Q: The target is a membrane lipoprotein: MFKRLILFLSICMLLSGCGHEEGDLFILKETTQGSDTIDSYQAAIKEAKTDGTFDVDGDYINTLFKGDTVMYIKEDKNKGYTQVQMMDGLDEDTKWWIPSDIFEKVIKKK

The starting binder is a nanobody, numbered sequentially: QVQLQESGGGLVQPGGSLRLSCAASGRTEGIDSMSWFRQAPGKEREFVAVAQVLGNMTFYADSVQGRFTVSRDDAKNTVYLQMNSLKPEDTAVYYCAIRIRLPSGEFETYWGQGTQVTVSS

Predicted structure:
Amino acid sequence: MFKRLILFLSICMLLSGCGHEEGDLFILKETTQGSDTIDSYQAAIKEAKTDGTFDVDGDYINTLFKGDTVMYIKEDKNKGYTQVQMMDGLDEDTKWWIPSDIFEKVIKKK
Amino acid sequence: QVQLQESGGGLVQPGGSLRLSCAASGRTEGIDSMSWFRQAPGKEREFVAVAQVLGNMTFYADSVQGRFTVSRDDAKNTVYLQMNSLKPEDTAVYYCAIRIRLPSGEFETYWGQGTQVTVSS
């Protein structure tokens, strides 16, 4: 156990930019939106492309504010979405999906 | 109570570029989004692009994706539409629209008068 943990940490440091693990903490450096499900986010994008509205005040789409701490939960690599848990703010302990490319742009390590 | 001043339309050859501007003045507190629509003769007005204030997000109609860029200057309450690689099918009257969240929590949309864009050889 201890020997494998040391080797794992060494490999990640060498390779730089290893993938994220559940429990990793980040701070949002930009405000963004997250959804209860991937389908909800995709539907909101489709609606925005049709009528110019990306509505954030529904039960399905939420605003995640600059400065909030989020915990990485998992990634759906096939759909390209990342799930996070809010660690502070009014939405503490809720989970939200963000497009993975947006997530990588708006985070910094805590 | 919101006034929109559009500019930048004109005649351009296919493949050319134009930049539209729309400045908002008056009671502009609570702007939620700034967008562009267009209407060709005999057609219904259609969405072109939107700049959402919250999250600084942009969205485009599929027909203009990759060719048009919407942007905002918040200090001037102005939205821009950079139109590149223009095609004859882009010919239309272009309208800016600004959505404002009212103190009541409801939204209200204000429209500009429109500016003509003509793409023709």

Where do they meet?

A: Binder framework residue F47 covers target A48, K49, T50 and G52, and D62 forms a salt bridge with K49. In CDR2, V50 meets target G52, L54 meets T31 and T63, and Q52, M57 and F59 surround F54. CDR3's R99 reaches target T53 and D55. All structures and binding effects here are computed, not measured.

Q: Taking this as the template, the best design so far, what is the predicted consequence of Q52R/L54A?

A: Reduced binding, with no reliable pose. Binder Q52 hydrogen-bonds to the target's F54 backbone. Arginine may be too long for that, while alanine shortens L54's reach, but either edit could be responsible.

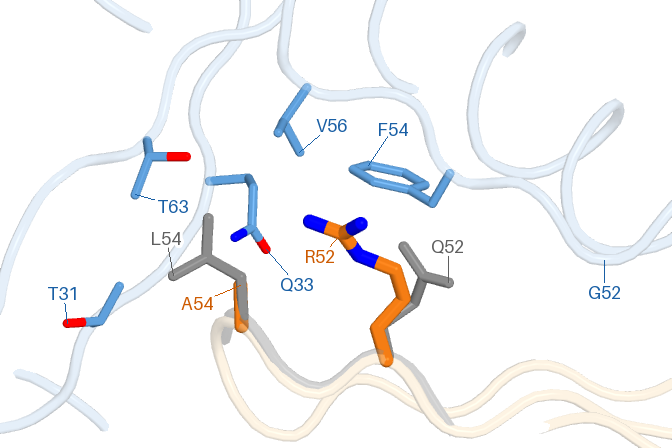
Q52R/L54A overlaid on the template's pose near target T31, F54 and T63, with old side chains gray, new ones orange and target residues blue. The close-ups each come from a single predicted structure, whose polar contacts are dashed; the description keeps to bonds found in a majority of the models.

Q: What is the expected outcome of D32E?

A: Probably improved binding, so it becomes the template. Neither acid at this CDR1 position keeps steady contact with the target, and binder Q52 loses its backbone hydrogen bond. The contacts don't explain the gain.

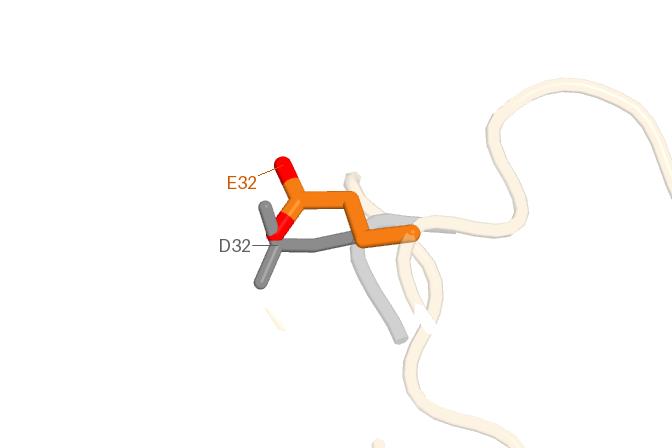
D32E, with no target residue near enough to draw.

Q: Does L54R outperform the template?

A: No, it is predicted to underperform. Binder L54 rests against target T31 and T63, its backbone hydrogen-bonded to Q33. With arginine, no dependable pose emerges; a long, charged side chain may suit this uncharged patch poorly.

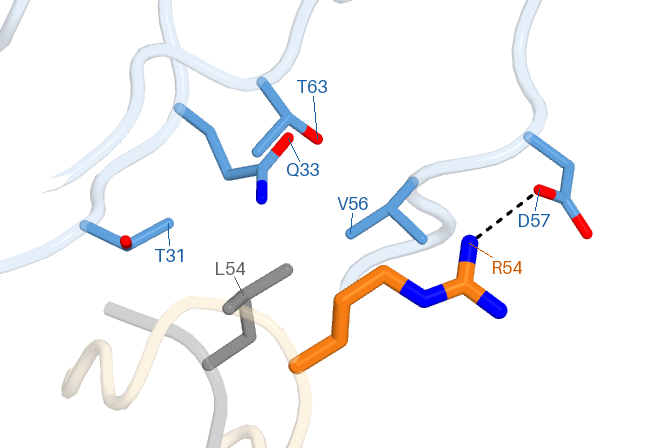
L54R near target T31, Q33 and T63.

Q: Suppose L54F/R99G were introduced. What would happen to binding?

A: Little change is predicted, so the template stays. The new ring lies along target T31, T32 and Q33, without leucine's backbone bond. Glycine removes only a glancing contact with T53, and binder F59 trades target F54 for K49. The edits may be harmless or may offset each other.

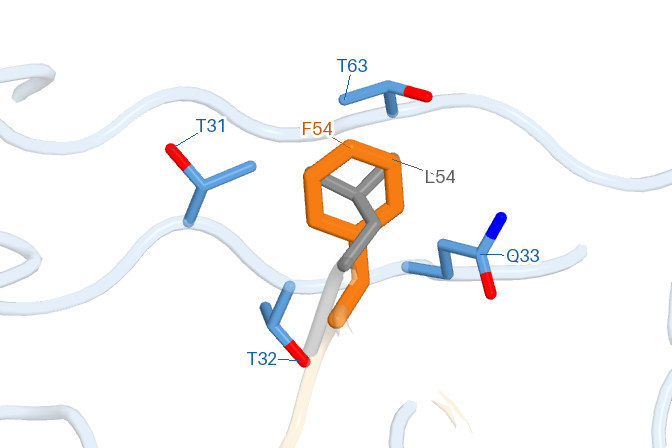
L54F beside target T31, T32, Q33 and T63.

Q: Does L54V/F59Y weaken or strengthen the association?

A: It is predicted to weaken it, leaving the pose uncertain. Binder F59 sits against target I45, A48 and F54, a nonpolar patch that may not accommodate tyrosine's hydroxyl. The shorter valine could also contribute.

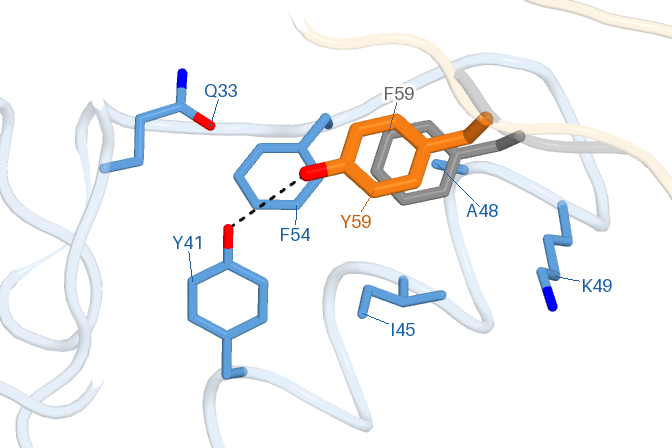
F59Y near target I45, A48 and F54.

Q: Summarise the predicted consequence of F59W.

A: Reduced binding, without a trustworthy pose. Tryptophan keeps an aromatic face for target I45, A48 and F54, so its extra bulk is a plausible cause.

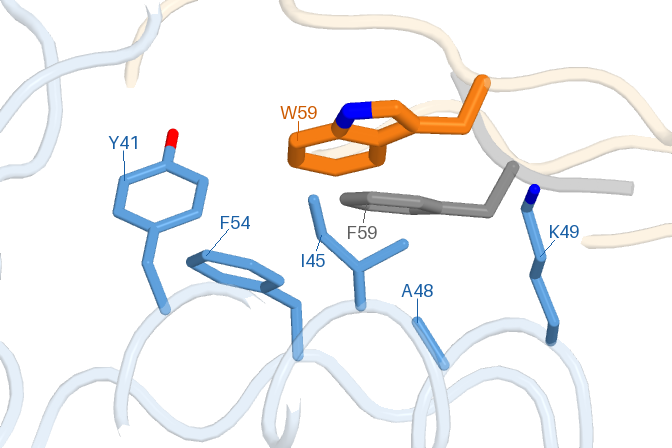
F59W near target Y41, I45, A48 and F54.

Q: What is expected of L54P?

A: Probably diminished binding. The backbone bond to target Q33 survives, but leucine's contacts with T31 and T63 go, apparently with nothing to replace them.

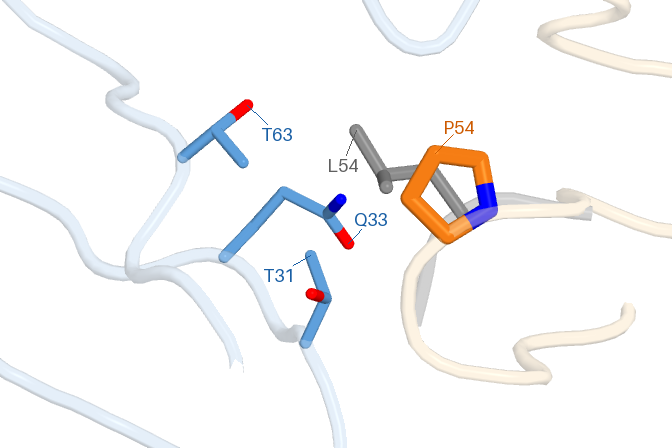
L54P beside target T31, Q33 and T63.

Q: Does V50P/L54P beat the template?

A: No, it is predicted to underperform badly, with no settled pose. Binder V50 touches target G52. Since L54P alone costs less, the added proline probably does further harm, perhaps by distorting the strand leading into the CDR2 turn.

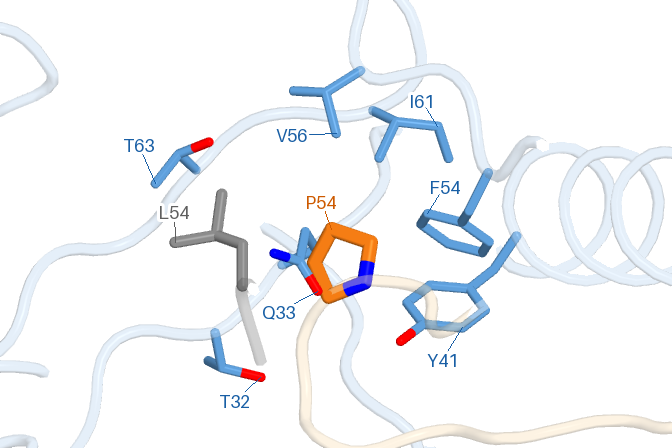
L54P from V50P/L54P, overlaid on the template's pose near target T32, Q33 and T63.

Q: What would G55E/F59L/R99L do?

A: Binding would probably weaken greatly, and no reliable pose is found. Glutamate adds charge where binder G55 grazes target T31 and Q33, position 59 loses its ring beside target F54, and R99, skimming T53, loses its charge. The effects can't be separated.

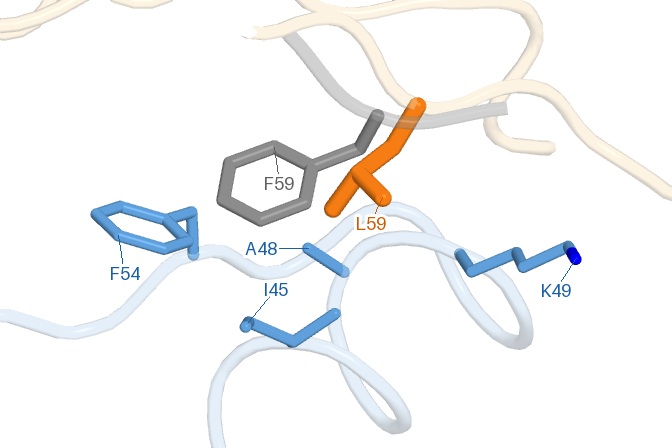
F59L near target I45, A48, K49 and F54.

Q: Does G55T/F107W strengthen or weaken the association?

A: It strengthens it in the predictions and becomes the template. Threonine settles against target T31, T32 and Q33, a stretch that glycine hardly reaches. CDR3 position 107 makes no steady contact with either ring. Threonine offers the visible explanation, though an indirect effect of tryptophan remains possible.

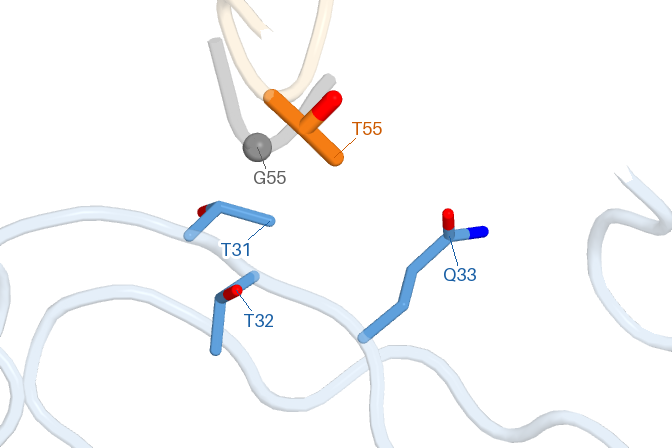
G55T beside target T31, T32 and Q33.

Q: What is the predicted consequence of L54S/T55P/F59L?

A: Greatly enhanced binding, making this the template. The pose shifts. Where leucine leans on target T31, serine hydrogen-bonds to that residue's backbone and to Q33. Proline gives up threonine's contacts with T31 and T32, keeps Q33 and adds target F54. Position 59 moves from target A48 and F54 to I45 and K49.

In CDR1, binder S33 gains hydrogen bonds to target T53 and the G52 backbone, while binder F47 leaves D51 and D62 loses its salt bridge. A small polar residue beside a rigid proline may seat CDR2 better, but no single edit can take the credit.

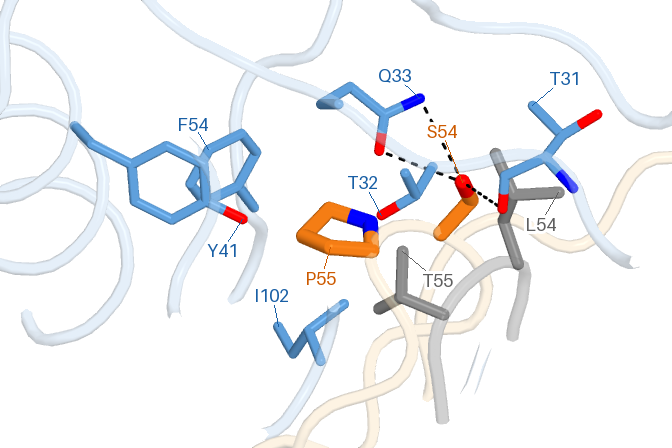
L54S and T55P near target T31, Q33 and F54, with the old binder overlaid on the new pose.

Q: What is the expected outcome of S54D/R99D?

A: Probably much diminished binding, with no dependable pose. Aspartate can't donate the hydrogen bond that binder S54 appears to give the target's T31 backbone. Replacing R99, beside target T53, also brings negative charge toward a loop containing D55 and D57. Either could hurt.

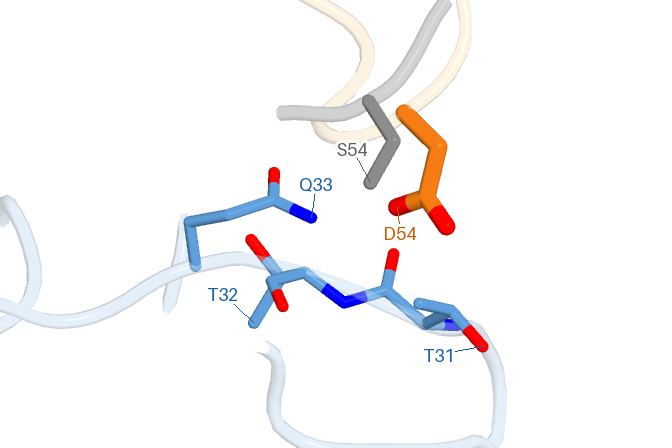
S54D overlaid on the template's pose near target T31, T32 and Q33.

Q: Does S33M/S54G outperform the template?

A: No, it is predicted to fall far short. Methionine touches target T53 and F54 but loses serine's bonds to G52 and T53. Glycine loses those to T31 and Q33, merely brushing E30. Binder Q52's hydrogen bonds, present in this template, also vanish. Nonpolar contact seems a poor substitute for this network.

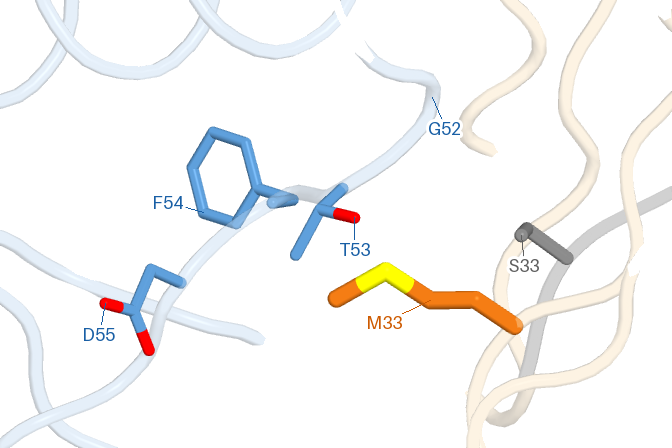
S33M beside target G52, T53 and F54.

Q: Suppose S33T/S35T were introduced. What then?

A: Binding would probably weaken sharply. Binder T33 still touches target T53 but loses serine's hydrogen bonds, and binder Q52 loses its bond to T53. Position 35, already against target G52, gains a bond to its backbone, and the D62 salt bridge returns, yet these don't compensate. The added methyl groups may crowd a close fit.

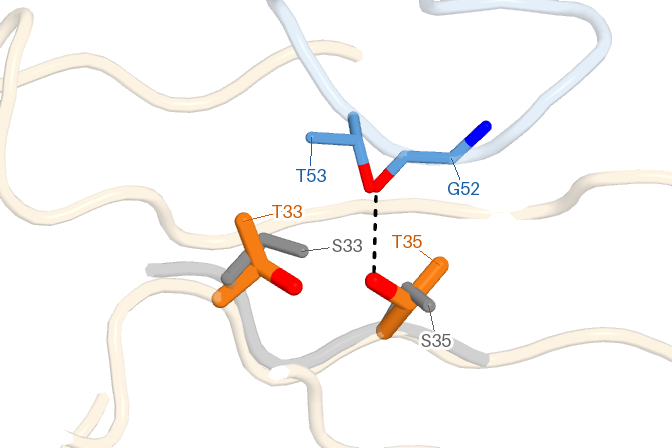
S33T/S35T beside target G52 and T53.

Q: Does S35N/R101K weaken or strengthen the association?

A: It is predicted to weaken it. Lysine preserves the CDR3 salt bridge with target D57, and asparagine still touches G52, but binder S33 loses its hold on G52 and T53. The larger asparagine may displace it, though lysine can't be cleared.

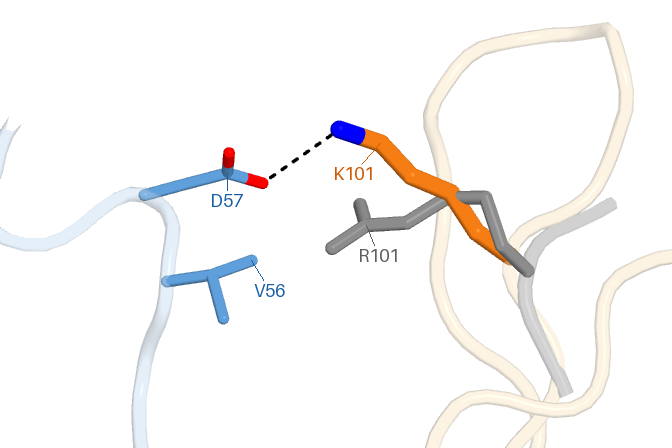
R101K near target V56 and D57.

Q: Summarise the predicted consequence of Q52R/S54P/P55G.

A: Greatly reduced binding, with the pose unresolved. The edits replace binder Q52, bonded to target T53 and the F54 backbone, S54, bonded to T31 and Q33, and P55, which rests against Q33 and F54. Reshaping so much of CDR2 plausibly undoes its fit.

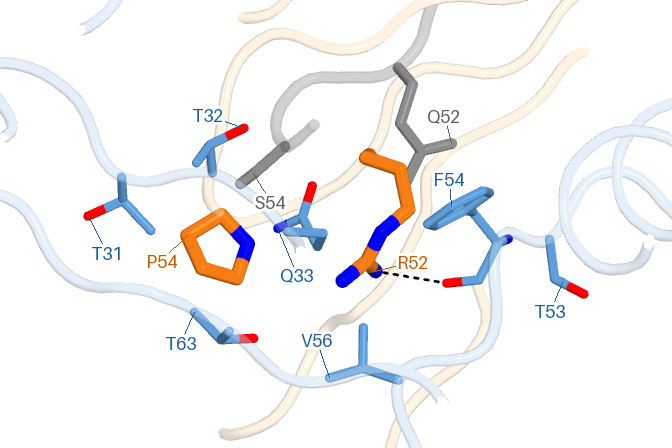
Q52R and S54P near target T31, Q33, T53 and F54.

Q: Which candidate is best overall?

A: The one carrying D32E/L54S/G55P/F59L/F107W, predicted to bind far better than the start, with a confidently modelled interface: QVQLQESGGGLVQPGGSLRLSCAASGRTEGIESMSWFRQAPGKEREFVAVAQVSPNMTLYADSVQGRFTVSRDDAKNTVYLQMNSLKPEDTAVYYCAIRIRLPSGEWETYWGQGTQVTVSS

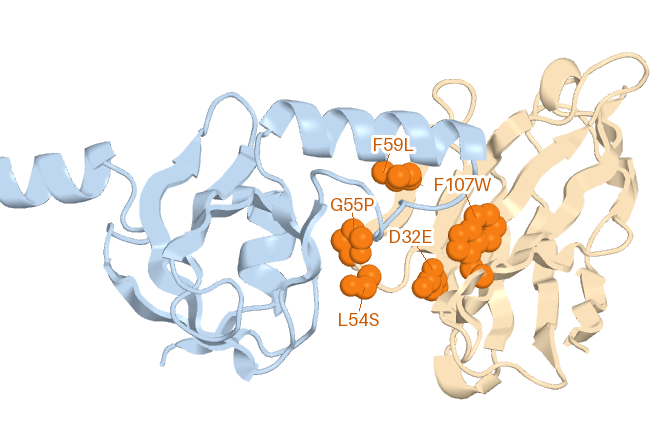
The final complex, target pale blue and binder pale orange, with side chains that differ from the start as orange spheres.

Q: What does this target want from a binder?

A: The predictions favor small, precisely placed hydrogen-bonding groups: binder S33 and Q52 along the target's G52–F54 loop, and S54 against T31 and Q33. Binder S35, F37, F47 and V50 enclose target G52, where room looks limited.

They also favor nonpolar cover, with binder P55 and M57 against target F54, and L59 against I45 and K49. The S54, P55 and L59 combination is supported only as a set. A positive side chain at binder 101 pairs with target D57, while E32 helps for reasons the contacts don't reveal.

The predictions disfavor tryptophan at binder 59 and arginine or proline at 54, each tested alone in an earlier template. On combined edits only, they also disfavor arginine at 52, proline at 50, and anything larger than serine at 33 or 35.